Q: The target is a DUF4258 domain-containing protein from Alphaproteobacteria: MLFYSAHADAVIAARKIEKIWVEKTLAAPDWIEPDPADLTVSRAFKQIEDFGNRVLRVAYRPIGADILVITVFFDRGARR

The starting binder is a nanobody: EVQLVESGGGLVQPGGSLRLSCTASGMISNIVAMGWYRQAPGNQRELAATITSSGTAFYADSVKGRFTISRDKNTVYLQMNSLKPEDTAVYYCHLVLLGRRVRLERYWGQGTQVTVSS

Here is the predicted structure of the unmutated complex.
């Protein structure tokens, strides 16, 4: 199951990110990398065709069988 | 280890139908999504359809209304109707698992050829 931190909910609302884009990024990521600052966190990236092919970064942490979304934003510097 | 076994590809005339299947076996625990990517000659591999563990389906615009994805446990199916020559590609099963220690783990099948030609 997918859960959102209070911070993730706030940035999604403020930046008008659609949760369906976050779900798609986790279901079919273009690439994944560890968070260099926190080994319990990973980043999933996907180019969002519905929003100008911008790259969405989803920072997440597994919690048992569930996924906690920590933060989300469009990462203009993301490179594969 | 995780293994993906695909079947259902082949040669079909335009307007025809095919049904792909893919079964995941091995150490399968926390499936996040299963789906299909495709790669035509000279192109990048692209998402065709995927379905999440909660049952939410995503489709490429080029296949919406013609392809239907479904999942039963560790097996994903892609019903491909009204096939067009531009659907010709190698179709790869794709599995996203929630692995230990933070990572989504991605696995790929060997690919099955779909050819739509008169």
């Amino acid at each position: 199951m997918l859960f959102y931190s209070a911070h993730a909910d706030a940035v999604i609302a403020a930046r008008k990110i659609e949760k369906i884009w976050v779900e798609k990024t986790l279901a079919a990521p273009d690439w994944i990398e560890p968070d260099p600052a926190d080994l319990t966190v990973s980043r999933a990236f996907k180019q969002i065709e519905d929003f100008g092919n911008r790259v969405l970064r989803v920072a997440y942490r597994p919690i048992g069988a569930d996924i906690l979304v920590i933060t989300v934003f469009f990462d203009r510097g993301a490179r594969r | 280890e995780v293994q993906l076994v695909e079947s259902g590809g082949g040669l079909v005339q335009p307007g025809g139908s095919l049904r792909l299947s893919c079964t995941a076996s091995g150490m399968i625990s926390n499936i996040v999504a299963m789906g299909w990517y495709r790669q035509a000659p000279g192109n990048q591999r692209e998402l065709a359809a995927t379905i999440t563990s909660s049952g939410t389906a995503f489709y490429a615009d080029s296949v919406k209304g013609r392809f239907t994805i479904s999942r039963d446990k560790n097996t994903v199916y892609l019903q491909m109707n009204s096939l067009k020559p531009e659907d010709t590609a190698v179709y790869y099963c794709h599995l996203v698992l929630l692995g230990r220690r933070v990572r989504l783990e991605r696995y790929w099948g060997q690919g099955t050829q779909v050819t739509v030609s008169s």

A: Every structure and binding outcome here comes from computation rather than experiment.

Q: With the nanobody numbered sequentially, how do its replacements Phe58Tyr and Leu104Arg together alter the interaction?

A: The predicted interaction is greatly diminished, and no reliable pose emerges. In the parent, CDR2's Phe58 lies against target Ile20, Glu23 and Lys24. CDR3's Leu104 nestles against target Leu26, Ile32 and Tyr60, with a backbone hydrogen bond to Tyr60. A charge probably suits that greasy patch poorly, but either replacement could be responsible.

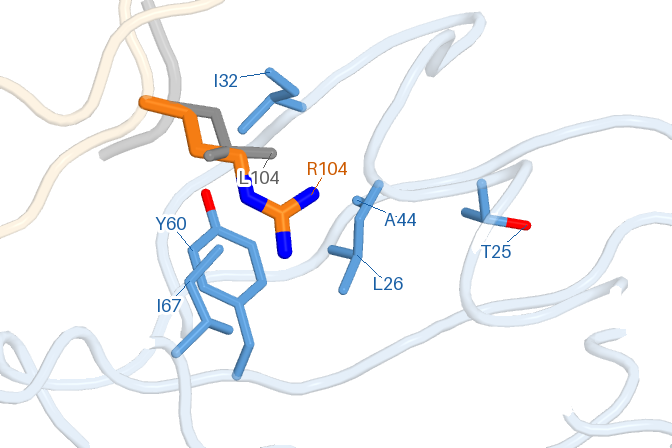
Leu104Arg overlaid on the parent's pose near target Leu26, Ile32 and Tyr60, with the old side chain gray, the new orange and target residues blue. Only one of the repeated predictions is pictured each time, with dashes for its possible hydrogen bonds; the description keeps to bonds found in a majority of the models.

Q: Is binding increased, decreased or unchanged by Ala33Gly?

A: Sharply decreased, the prediction says. Ala33 in CDR1 rests on target Ala27, whereas the glycine variant has no dependable pose. Losing the methyl group may both empty a snug contact and loosen the backbone.

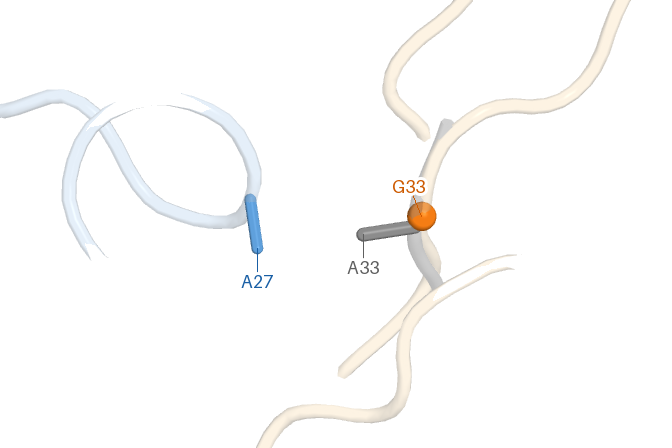
Ala33Gly overlaid on the parent's pose beside target Ala27.

Q: What does Gly99Val do to affinity?

A: It raises predicted affinity, and this variant becomes the parent. Neither residue at this CDR3 position touches the target consistently, and binder Val102 loses its packing on target Pro62, so contacts don't explain the gain. Valine may restrict the loop's flexibility.

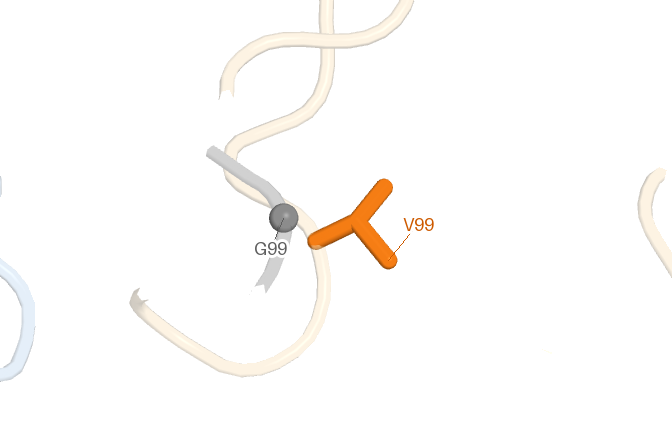
Gly99Val, with no target residue near enough to draw.

Q: Do Asn30Asp and Leu104Arg give the target a stronger partner?

A: No, a far weaker one is predicted, with no trustworthy pose. In the parent, CDR1's Asn30 leans on target Ala65, and Leu104 on target Ile32 and Tyr60. Both replacements put charge against uncharged surface. Arg104 now features in two steep declines, which makes it suspect, though neither isolates it.

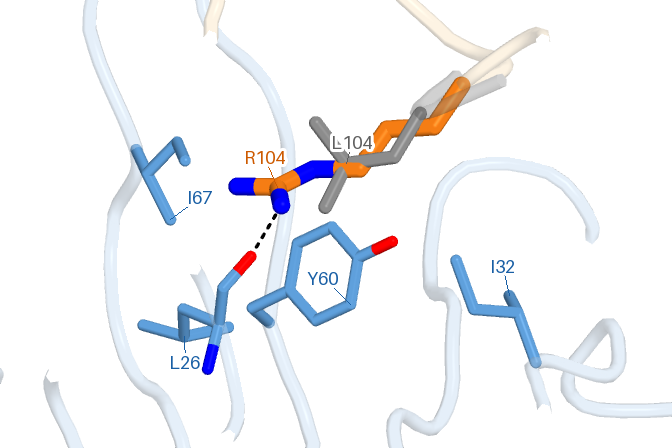
Leu104Arg near target Leu26, Ile32, Tyr60 and Ile67.

Q: What follows for target engagement from Leu98Phe?

A: Much weaker engagement is expected. Leu98 in CDR3 sits against target Pro62 and Ala65. Phenylalanine keeps Pro62 but trades Ala65 for Tyr60 and Ile67. Both side chains are hydrophobic, so the ring's size or shape is the likely difficulty.

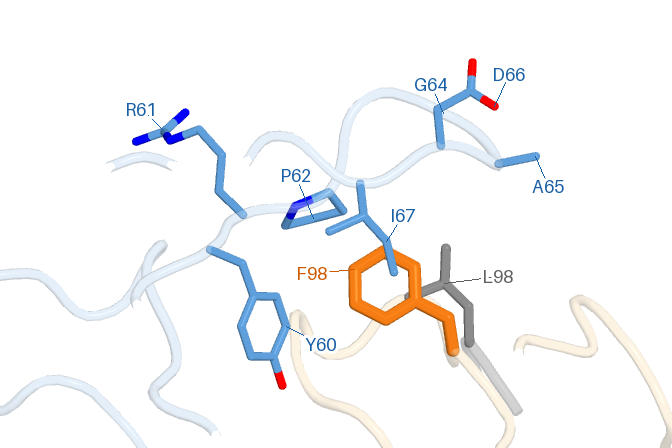
Leu98Phe among target Tyr60, Pro62, Ala65 and Ile67.

Q: How do Leu98Gly and Arg101Tyr alter the interaction?

A: The modelled interaction is greatly diminished. Glycine gives up leucine's contacts with target Pro62 and Ala65. Further along CDR3, Arg101 lies against target Gly64, while tyrosine only grazes target Thr40. Binder Val102 gains a backbone hydrogen bond to target Ser42, but this apparently cannot offset the packing lost at the two positions.

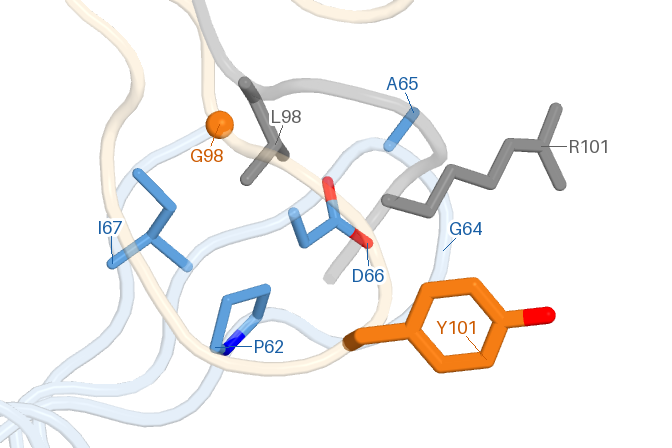
Leu98Gly and Arg101Tyr near target Pro62, Gly64, Ala65 and Ile67.

Q: How would you classify the effect of Val32Leu on binding?

A: Predicted binding is greatly decreased. Val32 in CDR1 just brushes target Leu26 and Ile67, and leucine presses on both. More contact is therefore no guarantee of improvement; the longer side chain may crowd its neighbors.

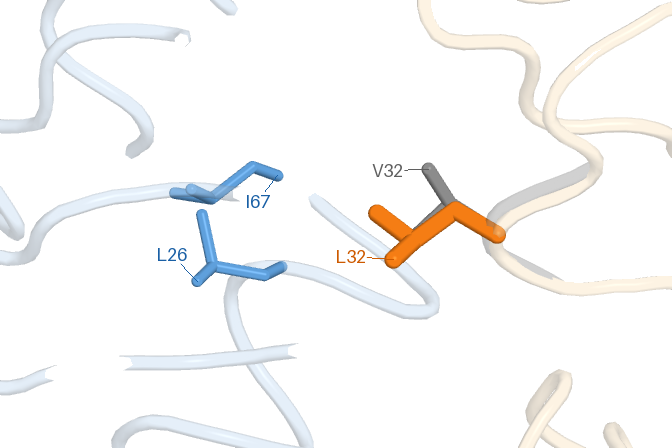
Val32Leu beside target Leu26 and Ile67.

Q: What does Arg106Gln do to affinity?

A: It raises computed affinity, making this variant the parent. Arg106 in CDR3 hydrogen-bonds to the backbone of target Pro29 and Asp30 and lies against Pro29 and Ile32, but it also approaches the target's positively charged Arg80. Neutral glutamine keeps only the Pro29 packing. Relief from repulsion plausibly outweighs the lost bonds.

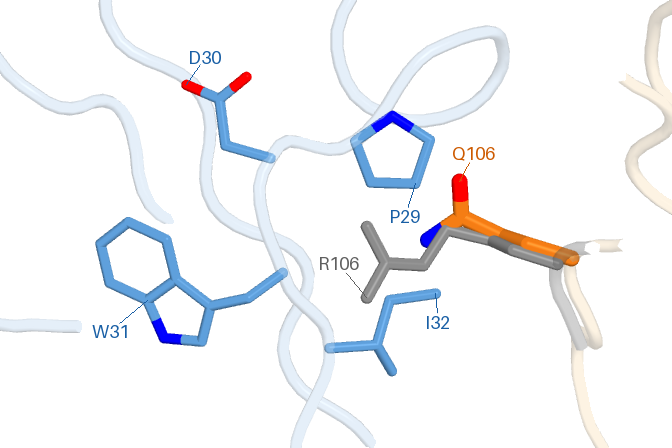
Arg106Gln near target Pro29, Asp30, Trp31 and Ile32.

Q: Does Ala57Thr make a stronger partner?

A: No, a roughly equivalent one is predicted, and the parent stays. Neither alanine nor threonine at this CDR2 position makes lasting contact with the target, which fits the lack of effect.

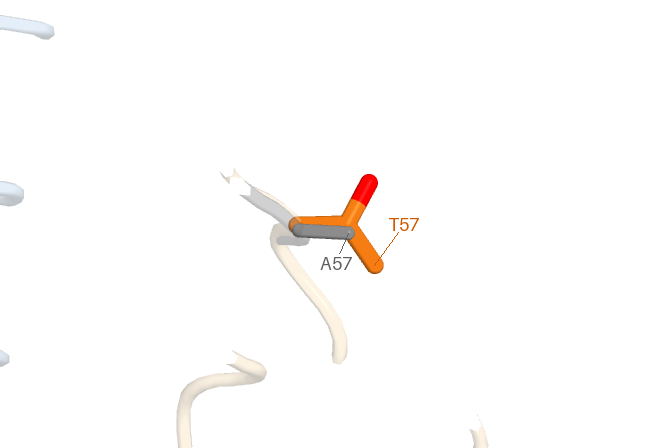
Ala57Thr, with no target residue within drawing range.

Q: What happens to engagement with Thr52Ala and Arg100Pro?

A: Stronger engagement is expected, and both replacements pass into the new parent. Position 52 in CDR2 skims target Ala27 either way. Arg100 in CDR3 has no stable contact, while proline lightly touches target Gly64. Binder Leu98 also gains packing on target Ile67, and Leu104 regains its backbone hydrogen bond to target Tyr60. Proline may help set the loop's shape, though the credit cannot be divided.

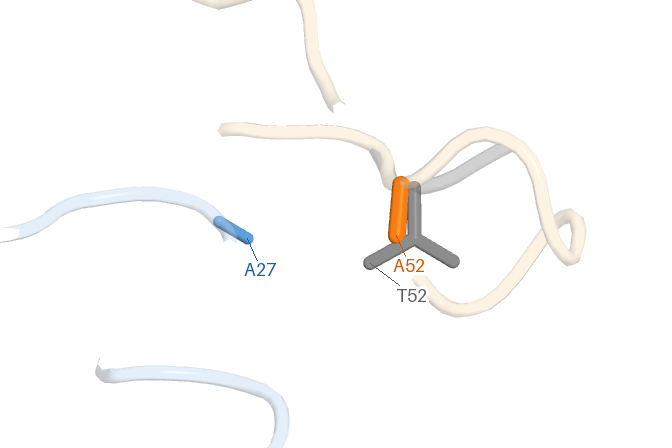
Thr52Ala beside target Ala27.

Q: How does Ala33Gly alter the interaction in this parent?

A: The predicted interaction is greatly diminished. Once more, removing the methyl that meets target Ala27 leaves no credible pose. The gains made elsewhere do not appear to make this small side chain dispensable.

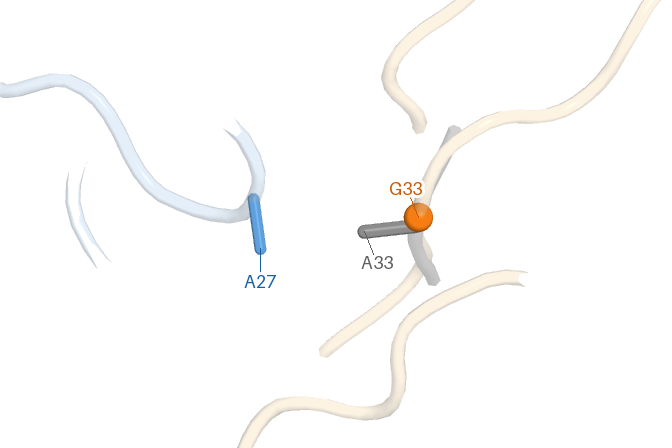
Ala33Gly superimposed on the parent's pose next to target Ala27.

Q: Is binding increased, decreased or unchanged by Leu98Met with Gln106Phe?

A: Steeply decreased in the prediction, with the pose left uncertain. The parent's Leu98 fits against target Pro62, Ala65, Asp66 and Ile67, and its Gln106 against target Pro29. Flexible methionine may fill leucine's place poorly, or phenylalanine may be too bulky; this variant cannot separate the two.

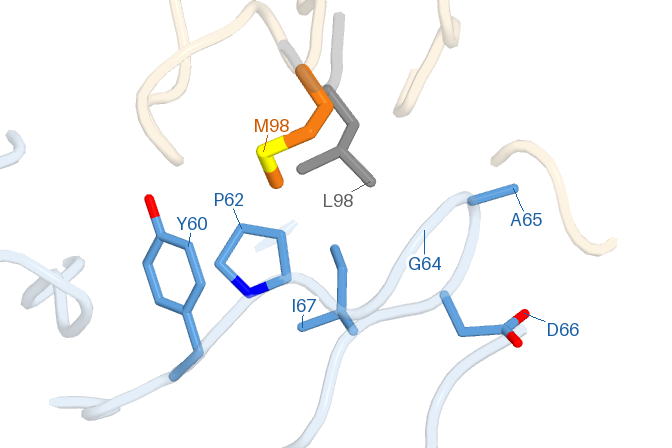
Leu98Met near target Pro62, Ala65, Asp66 and Ile67.

Q: What do Thr50Val and Thr56Gly do to affinity?

A: They lower predicted affinity. In CDR2, Thr50 grazes target Ala27 and Ala28, and valine settles more firmly on Ala27. Thr56 brushes target Ile20 and Glu23, contacts that glycine lacks, and binder Phe58 loses its packing on Glu23. The losses along this target helix may outweigh valine's closer fit.

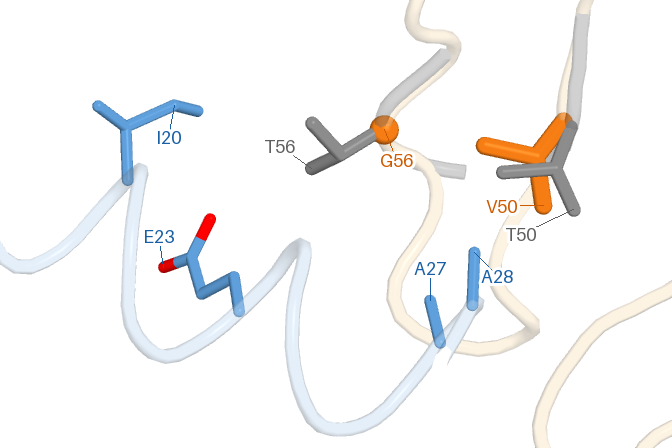
Thr50Val and Thr56Gly near target Ile20, Glu23, Ala27 and Ala28.

Q: Does Gln106Trp make a stronger partner?

A: No, a much weaker one is predicted. Glutamine rests on target Pro29, but the tryptophan variant finds no convincing pose. Alongside the phenylalanine variant, this suggests that large aromatic rings fit badly here.

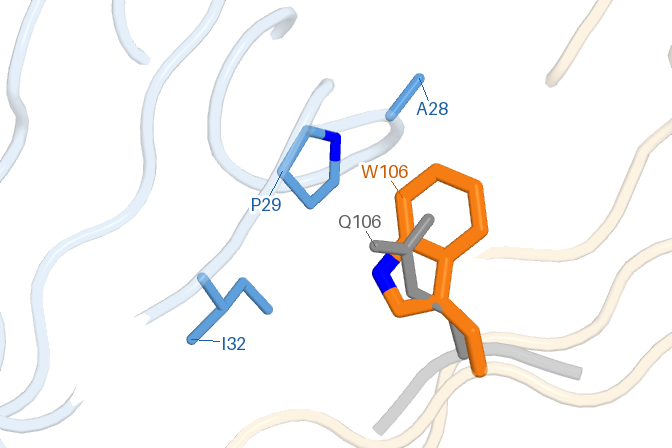
Gln106Trp near target Ala28, Pro29 and Ile32.

Q: What is the consequence of Arg103Tyr for engagement?

A: Weaker engagement is expected. Arg103 in CDR3 lightly touches target Ser42, Tyr60 and Pro62, and tyrosine retains only the touch on Pro62. Arginine's long, flexible chain may follow this surface better, though such faint contacts are thin evidence.

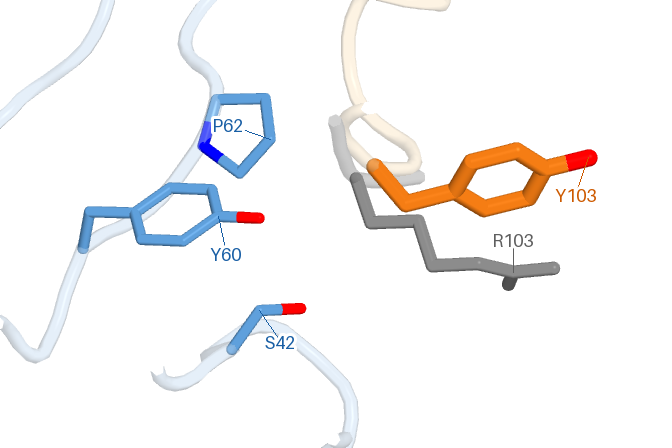
Arg103Tyr near target Ser42, Tyr60 and Pro62.

Q: How do Val99Pro and Val102Gly alter the interaction?

A: They leave the predicted interaction essentially unaltered, so the parent is kept. Position 99 stays clear of the target. Val102 skims target Ser42 and Pro62, and glycine only Pro62. Binder Arg103 gains packing on target Ile32, Pro34 and Ser42, while Leu98 loses target Ala65, so gains and losses may cancel.

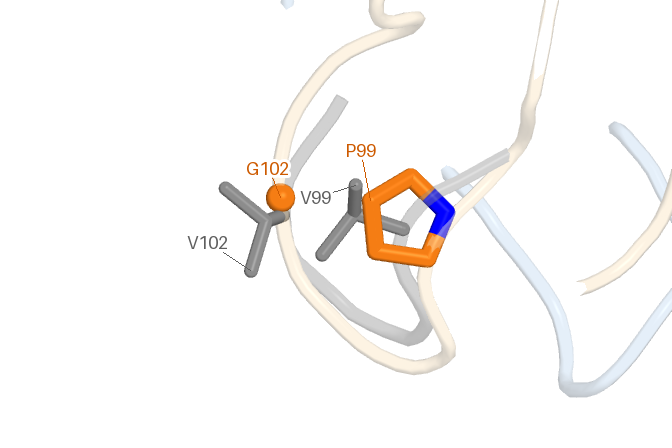
Val99Pro and Val102Gly, with no target residue close enough to show.

Q: How would you classify binding with Arg101Ile and Leu104Met?

A: Greatly decreased, by prediction. Isoleucine loses Arg101's light contacts with target Pro62 and Gly64. Methionine still meets target Leu26, Ile32 and Tyr60, but lacks Leu104's backbone hydrogen bond to Tyr60. Since that bond uses the main chain, its loss suggests a shift in the loop, which either replacement could cause.

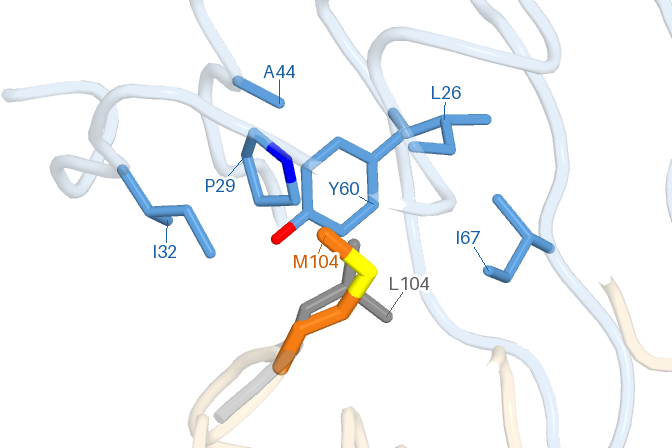
Leu104Met near target Leu26, Ile32 and Tyr60.

Q: What does Phe58Tyr alone do to affinity?

A: It lowers predicted affinity. Tyrosine keeps phenylalanine's contacts with target Ile20, Glu23 and Lys24 and adds a hydrogen bond to Glu23. The contacts don't explain the decline, though the bond may fail to repay the cost of stripping water from the hydroxyl and carboxylate.

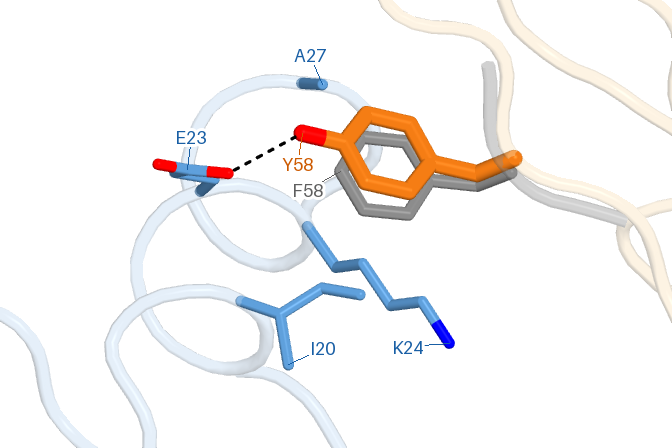
Phe58Tyr near target Ile20, Glu23, Lys24 and Ala27.

Q: Which design is best overall?

A: The one carrying Thr52Ala, Gly99Val, Arg100Pro and Arg106Gln. It is predicted to bind far better than the starting nanobody, with a confidently modelled interface.

Its sequence is: EVQLVESGGGLVQPGGSLRLSCTASGMISNIVAMGWYRQAPGNQRELAATIASSGTAFYADSVKGRFTISRDKNTVYLQMNSLKPEDTAVYYCHLVLLVPRVRLEQYWGQGTQVTVSS

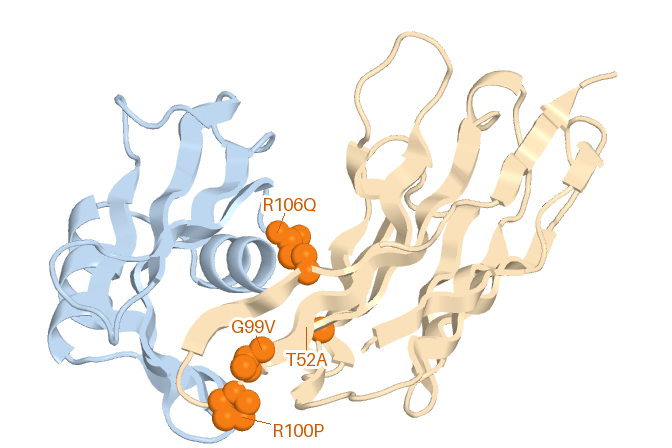
The final complex, with the target pale blue, the binder pale orange and side chains that differ from the start as orange spheres.

Q: What does this target want from a binder?

A: The predictions favor closely fitted, mostly nonpolar contacts. In CDR3, they favor leucine at 104, against target Leu26, Ile32 and Tyr60 with its backbone bond intact, and leucine at 98, against target Pro62, Ala65, Asp66 and Ile67. Along the target's helix, they favor the binder's Phe58 on Ile20, Glu23 and Lys24, and its small Ala33 on Ala27. Binder Asn30 and framework Leu47 add contacts with target Ala65 and Ala28, respectively.

At binder position 106, neutral glutamine is preferred beside target Pro29. Valine at 99 and proline at 100, the latter seen only together with Ala52, may help by shaping CDR3.

The predictions argue against extra bulk at binder positions 32 and 98, large rings at 106, glycine at 33, and tyrosine at 58 or 103. Positive charge looks unfavorable near target Arg80 and, less certainly, at binder position 104. An added contact or hydrogen bond is not enough on its own to improve predicted binding.